Engineer: A methionine on one of the target's helices sits in the site, with valine, lysine and serine neighbours. The target is an ADF-H domain-containing protein from the sea cucumber Stichopus japonicus, and the design is a 94-residue helical minibinder.

Target: MGPMPVSGISVTDDLIEAYNAMKKGKKTHYIKYAIENEALIIKETKTIDDEFDIKTDIPGIFDTEECCYVVLDLKWGSDSSGNKQKLVFISWAPDNAKVKAKMLHSSSDELLKSKLEGLGAKVQANDASEVTYEAVLEAAKQYMTSK

Starting binder: TKKEKEIIKRIKKKMKFFRRKFRRRAKKKEKVIKKIFKKMIKRAGNPEDRKILRIEYRLRIRRIRRRIRKFKKQMIKEIRKQIKKMMRELRKQR

Modelled complex:
């Protein structure tokens, strides 16, 4: 069952449409969502036309004082080991964010995730050591998507 | 008053909900970290690497537990502040 009373923040169709386009088109590295002025918005979209090195640039997505949510197109492997891919949902609630922001973020987390079908892994992160490429990759490999 | 008691009850319920939610998150994260480190230790090629990994594991668990204690303290302070503010506002309306 989801969280207690909703924050009043809704997931608008444009947020879901951006995710579905990312899922279908394979042209998006990540989408960053955040709550601003009590509304859930897209803060940033990084596409294959933009400069993005997944092995070094993941920590830079995340502000140490502000909560956000990121859907990341994580790819790994090789021709010999098999190329693998997952859409990874990263719920970022850093230690230095305000308590009220963390509470609001946690309340909207479940609702947003429920509207994003086809996520391959879900990761909750609080500090920079959890959002390196290696940390995200290992967390995604350990994630169980059992029904 | 009855109005004041209802407001405090609502705030306490909200506090209990978030404390429980964040505690469950912390426990889930501890389980994930345990699985990751167990796998890394099993694959380590020598005893010294295994020793370093066990130390790192303990430090990560300690960090998670400290974070939850800090969050609890900060939330209690914020809720007391909200109650104090609401009581001030209610007295002004009298």
């Amino acid at each position: 069952m989801g969280p207690m009373p909703v924050s009043g923040i809704s997931v608008t169709d444009d947020l879901i449409e951006a995710y579905n386009a990312m899922k279908k088109g394979k042209k998006t590295h990540y989408i960053k969502y955040a709550i601003e002025n009590e509304a859930l918005i897209i803060k940033e979209t990084k596409t294959i036309d933009d400069e993005f090195d997944i092995k070094t640039d993941i920590p830079g997505i995340f502000d140490t004082e502000e909560c956000c949510y990121v859907v990341l197109d994580l790819k790994w492997g090789s021709d010999s080991s098999g190329n693998k891919q997952k859409l990874v949902f990263i719920s970022w609630a850093p230690d230095n964010a305000k308590v009220k922001a963390k509470m609001l973020h946690s309340s909207s987390d479940e609702l947003l995730k429920s509207k994003l079908e086809g996520l391959g892994a879900k990761v909750q992160a609080n500090d920079a050591s959890e959002v390196t490429y290696e940390a995200v990759l290992e967390a995604a490999k350990q994630y169980m998507t059992s029904k | 008053t009855k109005k004041e008691k209802e407001i405090i009850k609502r705030i306490k319920k909200k506090m209990k909900f978030f404390r429980r939610k964040f505690r469950r998150r912390a426990k889930k994260k501890e389980k994930v970290i345990k699985k990751i480190f167990k796998k890394m230790i099993k694959r380590a090629g020598n005893p010294e690497d295994r020793k370093i990994l066990r130390i790192e594991y303990r430090l990560r668990i300690r960090r998670i537990r400290r974070r939850i204690r800090k969050f609890k303290k900060q939330m209690i302070k914020e809720i007391r502040k909200q109650i104090k503010k609401m009581m001030r506002e209610l007295r002004k309306q009298r």

Analyst: That is the target's Met103. The site also takes in its N-terminal loop, a strand and loop around Gln124, and further helices. All structures and binding effects here are computed estimates that experiments would have to confirm. Each variant is compared with the baseline, the best design up to that point.

Engineer: What does F18L/K39F do to the starting binder?

Analyst: It is predicted to destabilize the complex. On the binder's first helix, Leu18 keeps the contact Phe18 makes with target Met103, and position 39 has no steady partner either way. Binder Lys21 gains a salt bridge to target Asp109, but binder Phe17, Lys21 and Phe22 each lose a packing contact. The smaller leucine may support its neighbours less well, though the two mutations cannot be separated.

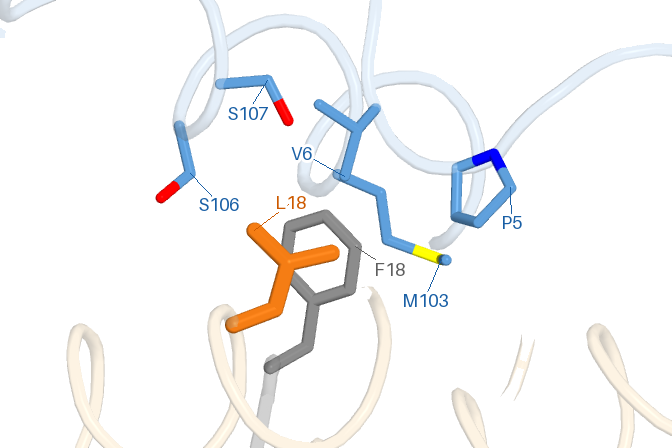
F18L beside target Val6, Met103 and Ser106, with the old side chain gray, the new one orange and target residues blue. Only one of the repeated predictions is pictured each time, with dashes for its possible hydrogen bonds; some don't hold up in repeat predictions, and the text doesn't count them.

Engineer: And K29A?

Analyst: Predicted affinity decreases sharply. Binder Lys29, on the first helix, hydrogen-bonds to the backbone and side chain of target Gln124 and to Asn126, and forms a salt bridge with Glu130. Alanine can do none of this, and no reliable binding arrangement emerges, which suggests the lysine is an anchor.

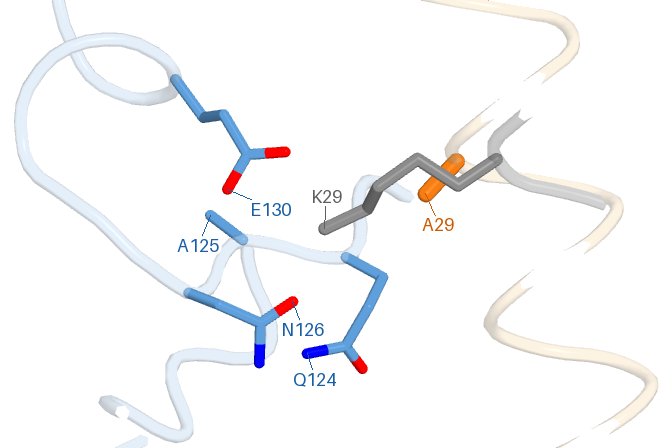
K29A beside target Gln124, Asn126 and Glu130.

Engineer: How about K14D/E78F?

Analyst: The pair is predicted to stabilize the complex and becomes the baseline. On the binder's second helix, Glu78 rests against target Lys100 alone, whereas Phe78 also covers Val99 and Met103. Binder position 14 moves from target Met103 to Met4, and binder Ile11 and Phe18 gain contacts with the N-terminal loop. An aromatic ring plausibly suits this greasy surface better than a carboxylate, but either mutation could contribute.

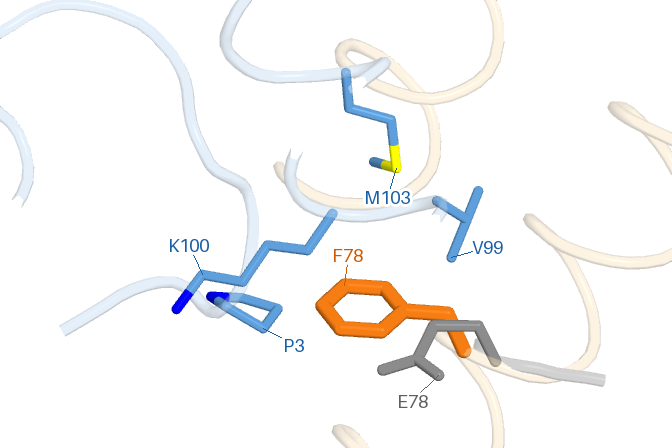
E78F beside target Val99, Lys100 and Met103.

Engineer: What happens with K29M?

Analyst: Predicted affinity falls. Binder Met29 lies against target Gln124 but gives up the lysine's hydrogen bonds and salt bridge. Since it fares less badly than alanine, a long side chain seems to offer something, while the charged tip appears necessary for the full benefit.

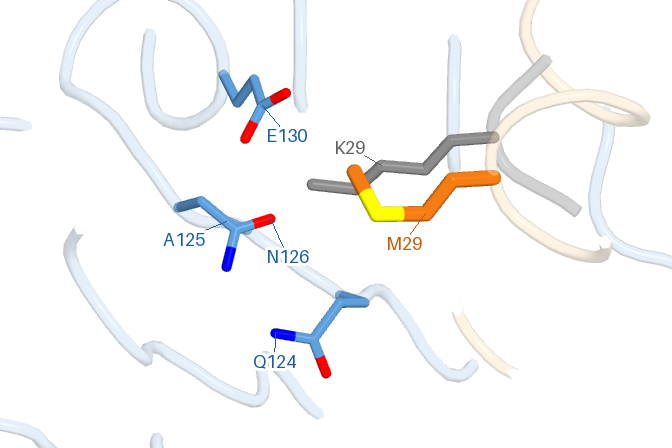
K29M beside target Gln124, Asn126 and Glu130.

Engineer: What about K35Q?

Analyst: Predicted affinity is essentially unchanged, and the baseline stays. Lysine and glutamine at this first-helix position both merely graze target Gln142, so the charge probably has little to do here.

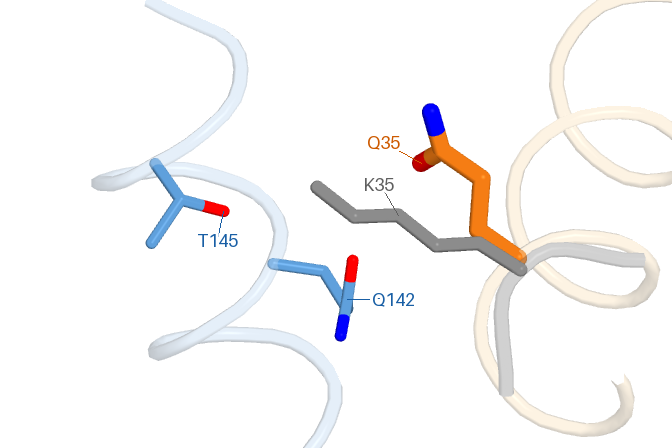
K35Q beside target Gln142 and Thr145.

Engineer: How does R10Y/R63Q/R67Q/Q74P fare?

Analyst: It is predicted to destabilize the complex severely, leaving no dependable model of binding. In the baseline, binder Arg63 and Arg67 form salt bridges with target Asp127, and Arg67 also pairs with Asp95. Glutamine lacks the charge for that. Proline may also distort the second helix where binder Gln74 meets target Val99, while binder Arg10 only brushes target Gly2. The blame cannot be assigned to one mutation.

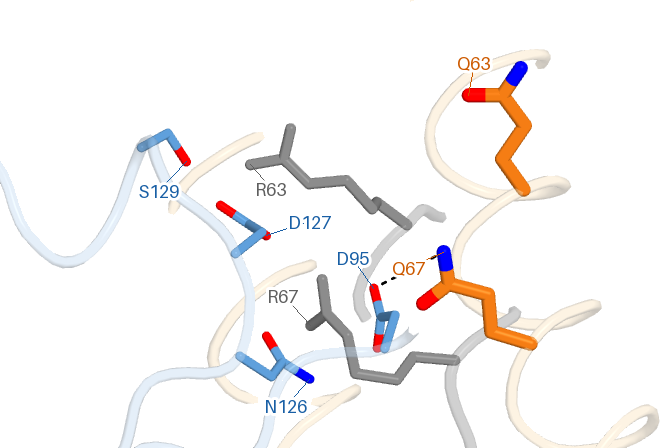
R63Q and R67Q beside target Asp95, Asn126 and Asp127.

Engineer: And R10K/R25P/F78H/Q82M?

Analyst: There is a large drop in predicted affinity, and the binder shifts. Its Pro25 loses the arginine's contacts with target Asp109 and Gln124 and may bend the first helix. Binder His78 keeps target Val99 but releases Lys100 and Met103. Binder Lys10 has no steady partner, and although Met82 settles against target Pro3, several other contacts with that loop disappear. Both the proline and the loss of phenylalanine are plausible causes.

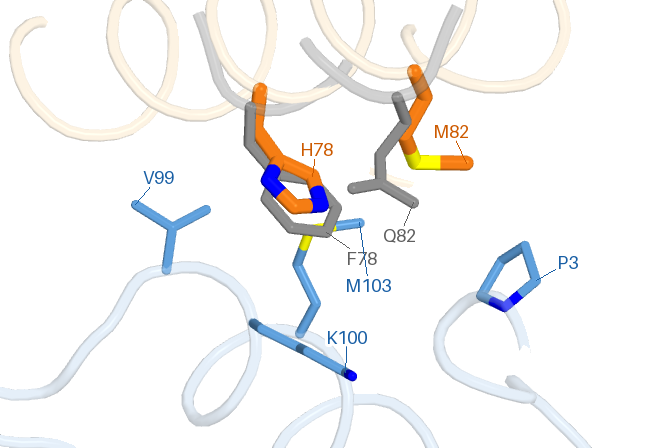
F78H and Q82M beside target Pro3, Val99, Lys100 and Met103.

Engineer: What does K39E do?

Analyst: It leaves predicted affinity about level and is not kept. Binder Lys39 hardly reaches target Gln142, and glutamate makes no lasting contact. Binder Lys21 loses a salt bridge to target Asp109, with no evident cost.

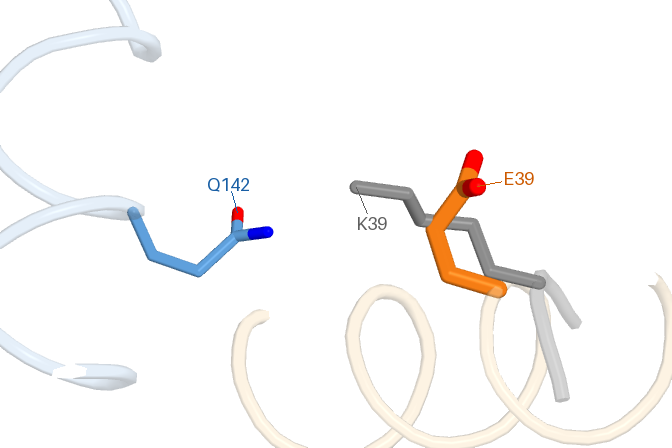
K39E beside target Gln142.

Engineer: How about F18K?

Analyst: This is predicted to destabilize the complex greatly. Binder Phe18 nestles among target Met4, Val6, Met103 and Ser107, and with lysine there, no trustworthy bound arrangement is found. The likely reason is that a flexible, charged side chain replaces a broad ring in a mostly nonpolar hollow.

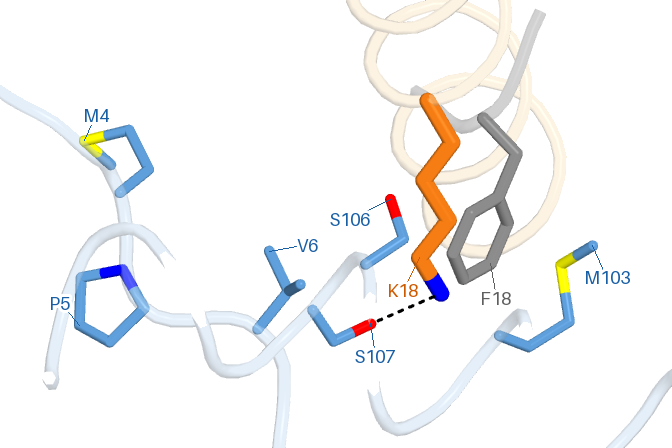
F18K beside target Met4, Val6, Met103 and Ser107.

Engineer: What is the effect of V32F?

Analyst: Predicted affinity increases, and this variant becomes the baseline. On the binder's first helix, Val32 touches only target Gln142, while Phe32 reaches Ala139 as well. The larger ring probably fills spare room against that target helix. Binder Asp14, Phe17 and Phe18 also gain contacts with target Val6 or Pro5. This is a single mutation, so the credit belongs to it.

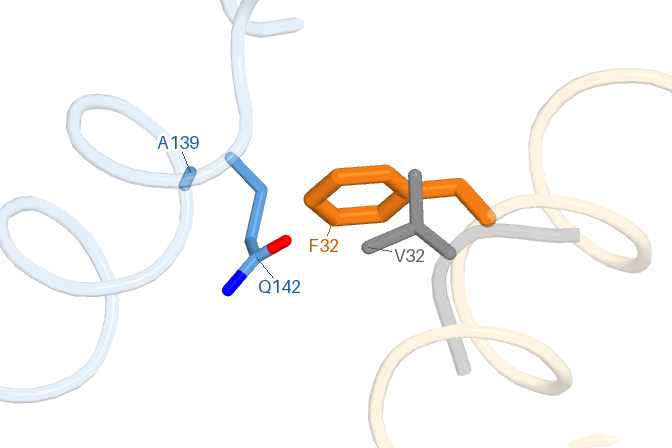
V32F beside target Ala139 and Gln142.

Engineer: And D14L/F71W/F78L/I79M?

Analyst: The set is predicted to destabilize the complex. Binder Trp71 keeps target Val99 but loses Lys102 and Met103, and binder Leu78 gives up target Met4 and Met103. Binder Leu14 no longer reaches target Val6, and Met79 lacks the isoleucine's contact with target Met4. All four new residues are hydrophobic, so shape seems to matter as well as greasiness.

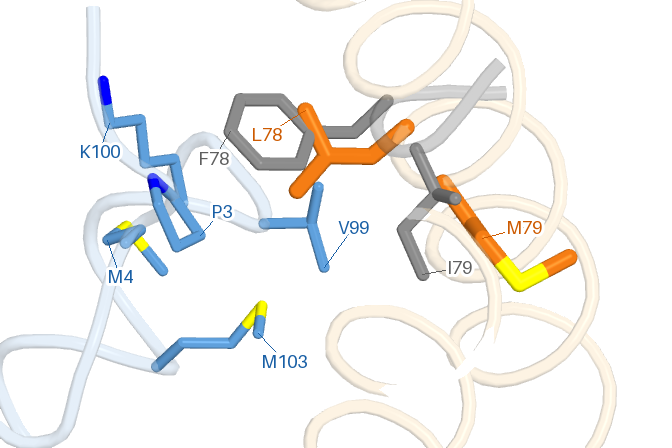
F78L and I79M beside target Met4, Val99 and Met103.

Engineer: What about K21R?

Analyst: Predicted affinity holds roughly steady, so lysine stays. Binder Arg21, on the first helix, keeps the hydrogen bond to the backbone of target Ser106 and adds others to Ser106 and Ser107. Packing against target Lys102 and Pro3 is lost elsewhere, which may cancel the gain.

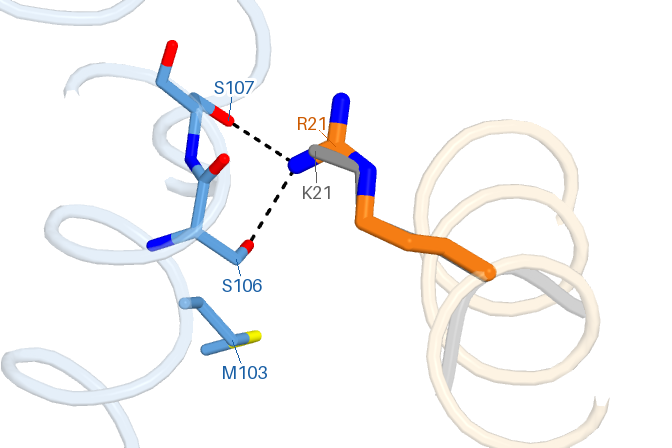
K21R beside target Met103, Ser106 and Ser107.

Engineer: And K21Y?

Analyst: Predicted affinity decreases. Binder Tyr21 lies against target Ser106 and Asp109 and hydrogen-bonds to the latter, but it drops the Ser106 backbone bond that lysine and arginine share. Contacts with target Met4, Pro5 and Lys102 also go. A flexible, positive hydrogen-bond donor seems to fit here better than a rigid ring.

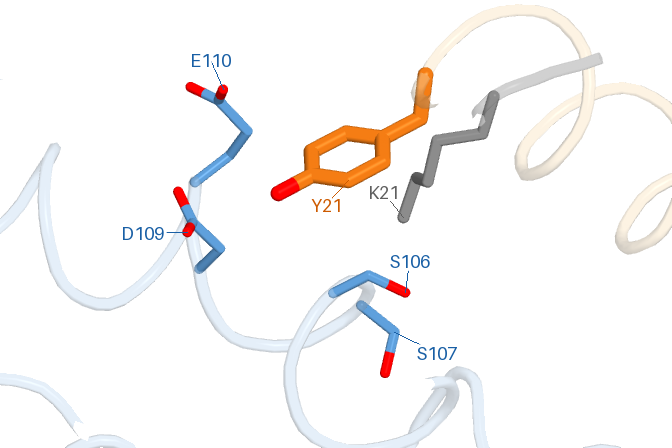
K21Y beside target Ser106 and Asp109.

Engineer: What does K21Y/R25N/K29T/F32I give?

Analyst: A steep decline in predicted affinity, with the binder displaced. Its Tyr21 bonds to target Ser91 and Asp109, Asn25 keeps target Gln124 but loses Ser106, and Ile32 trades target Gln142 for Glu138. Binder Thr29 merely rests on target Glu130, without the lysine's polar network. That loss is a likely contributor, given the other substitutions at 29, though Tyr21 is also unfavorable alone.

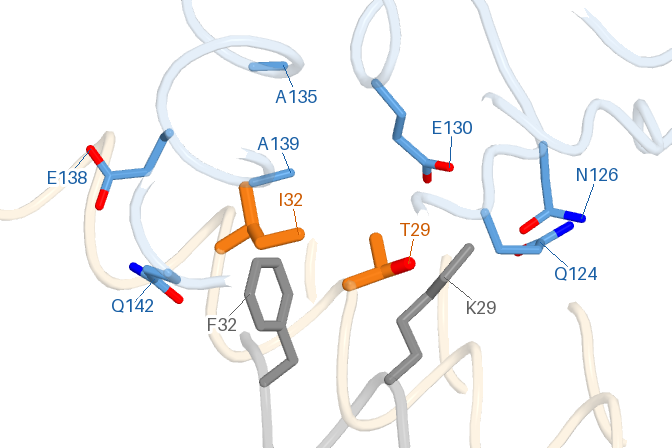
K29T and F32I beside target Gln124, Glu130, Glu138 and Ala139.

Engineer: How does K12R/I36L/K39R/Q82E fare?

Analyst: It is predicted to stabilize the complex, and all four mutations enter the baseline. Binder Arg39 keeps the hydrogen bond to target Gln142 that Lys39 makes in the Phe32 design, adds a salt bridge with Glu138, and leans on Lys141. Binder Leu36 spans target Glu138 and Gln142, and binder Met40 and Arg43 now engage Glu138 too. Binder position 12 stays off the interface, and 82 still touches target Pro3. Fuller coverage around Glu138 probably explains the gain, but no mutation is isolated.

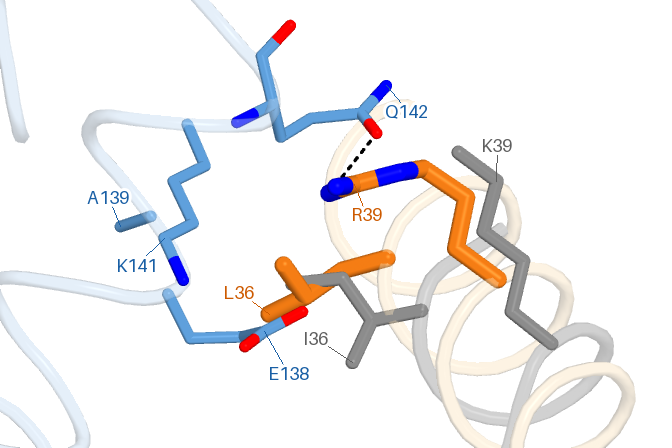
K39R and I36L beside target Glu138, Lys141 and Gln142.

Engineer: What about F17Q/F71V?

Analyst: Predicted affinity goes down. Binder Gln17 loses the ring's contact with target Val6. Binder Val71 scarcely reaches target Lys102, whereas Phe71 covers Val99, Lys102 and Met103. The binder slides and sheds contacts with the N-terminal loop, suggesting that one or both rings help seat it.

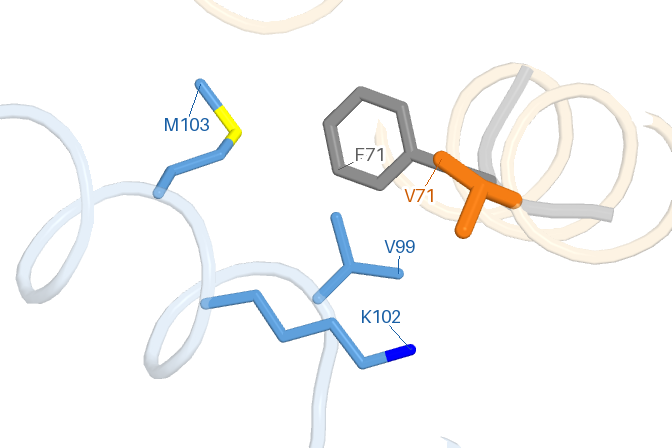
F71V beside target Val99, Lys102 and Met103.

Engineer: And R50K?

Analyst: The complex is predicted to be about as stable as before, and the baseline stands. Neither side chain at this second-helix position has a steady target contact, so a swap that preserves charge plausibly matters little.

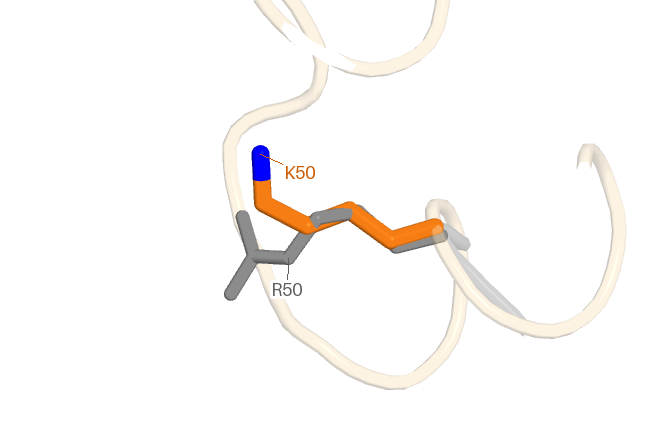
R50K, with no target residue near enough to be drawn.

Engineer: What happens with F32L/R43Y/R63K/M75R?

Analyst: It is predicted to destabilize the complex substantially, and the binder docks differently. Its Leu32 and Arg75 have no steady partners, leaving behind target Ala139, Gln142 and Met103. Binder Tyr43 meets target Val99 in place of Glu138. Binder Lys63 leaves target Asp127 for Gln124, Asn126 and Glu130, the partners of Lys29 in the baseline. That spot seems to attract lysine, but filling it does not make up for the rearrangement.

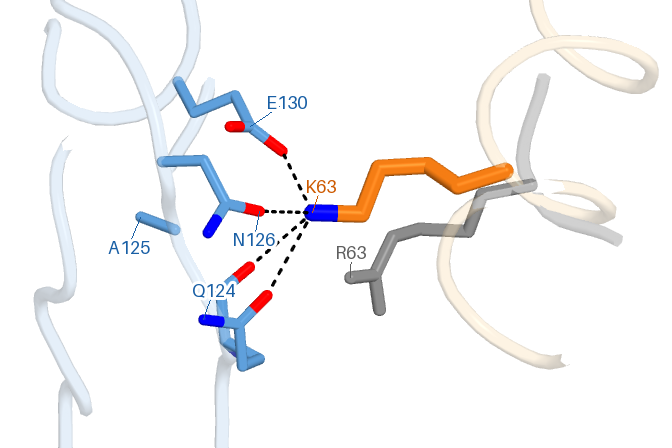
R63K beside target Gln124, Asn126 and Glu130, with the old binder laid onto the new pose.

Engineer: Which design is best overall?

Analyst: The one combining K14D/E78F, V32F and K12R/I36L/K39R/Q82E. Its predicted affinity is far above that of the start, and its interface is modelled with confidence.

Final binder: TKKEKEIIKRIRKDMKFFRRKFRRRAKKKEKFIKKLFKRMIKRAGNPEDRKILRIEYRLRIRRIRRRIRKFKKQMIKFIRKEIKKMMRELRKQR

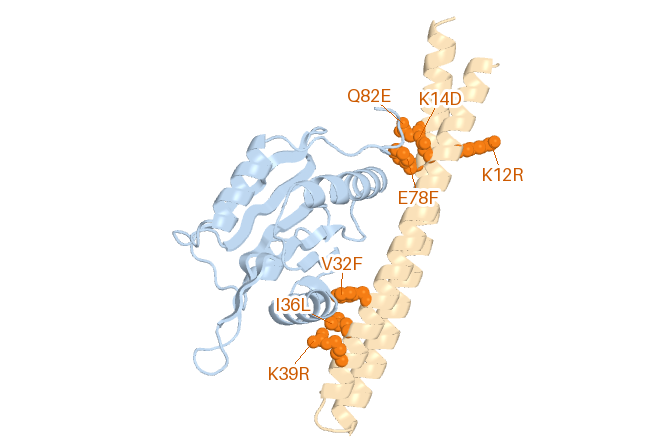
The final complex, with the target pale blue, the binder pale orange and side chains that differ from the start as orange spheres.

Engineer: So what does this target want from a binder?

Analyst: The predictions favor well-fitted rings over target Val99, Met103 and the N-terminal loop, supplied by binder Phe18, Phe71 and Phe78. Another ring, binder Phe32, suits target Ala139 and Gln142. The evidence is most direct for positions 18 and 32, since 71 and 78 change only alongside other mutations.

They also favor long, positive side chains at the polar patches. Binder Lys29 serves target Gln124, Asn126 and Glu130, and lysine or arginine at binder position 21 reaches the backbone of target Ser106. Binder Arg63 and Arg67 pair with the acidic loops at target Asp95 and Asp127, and binder Arg39 and Arg43 with target Glu138, though these arginines are only assessed in combinations.

The predictions argue against lysine at binder position 18, tyrosine at 21 and uncharged replacements at 29. Less directly, they disfavor shrinking the interface rings or putting proline inside the helices. Binder positions 35 and 50 tolerate the mild substitutions tried, with no predicted gain.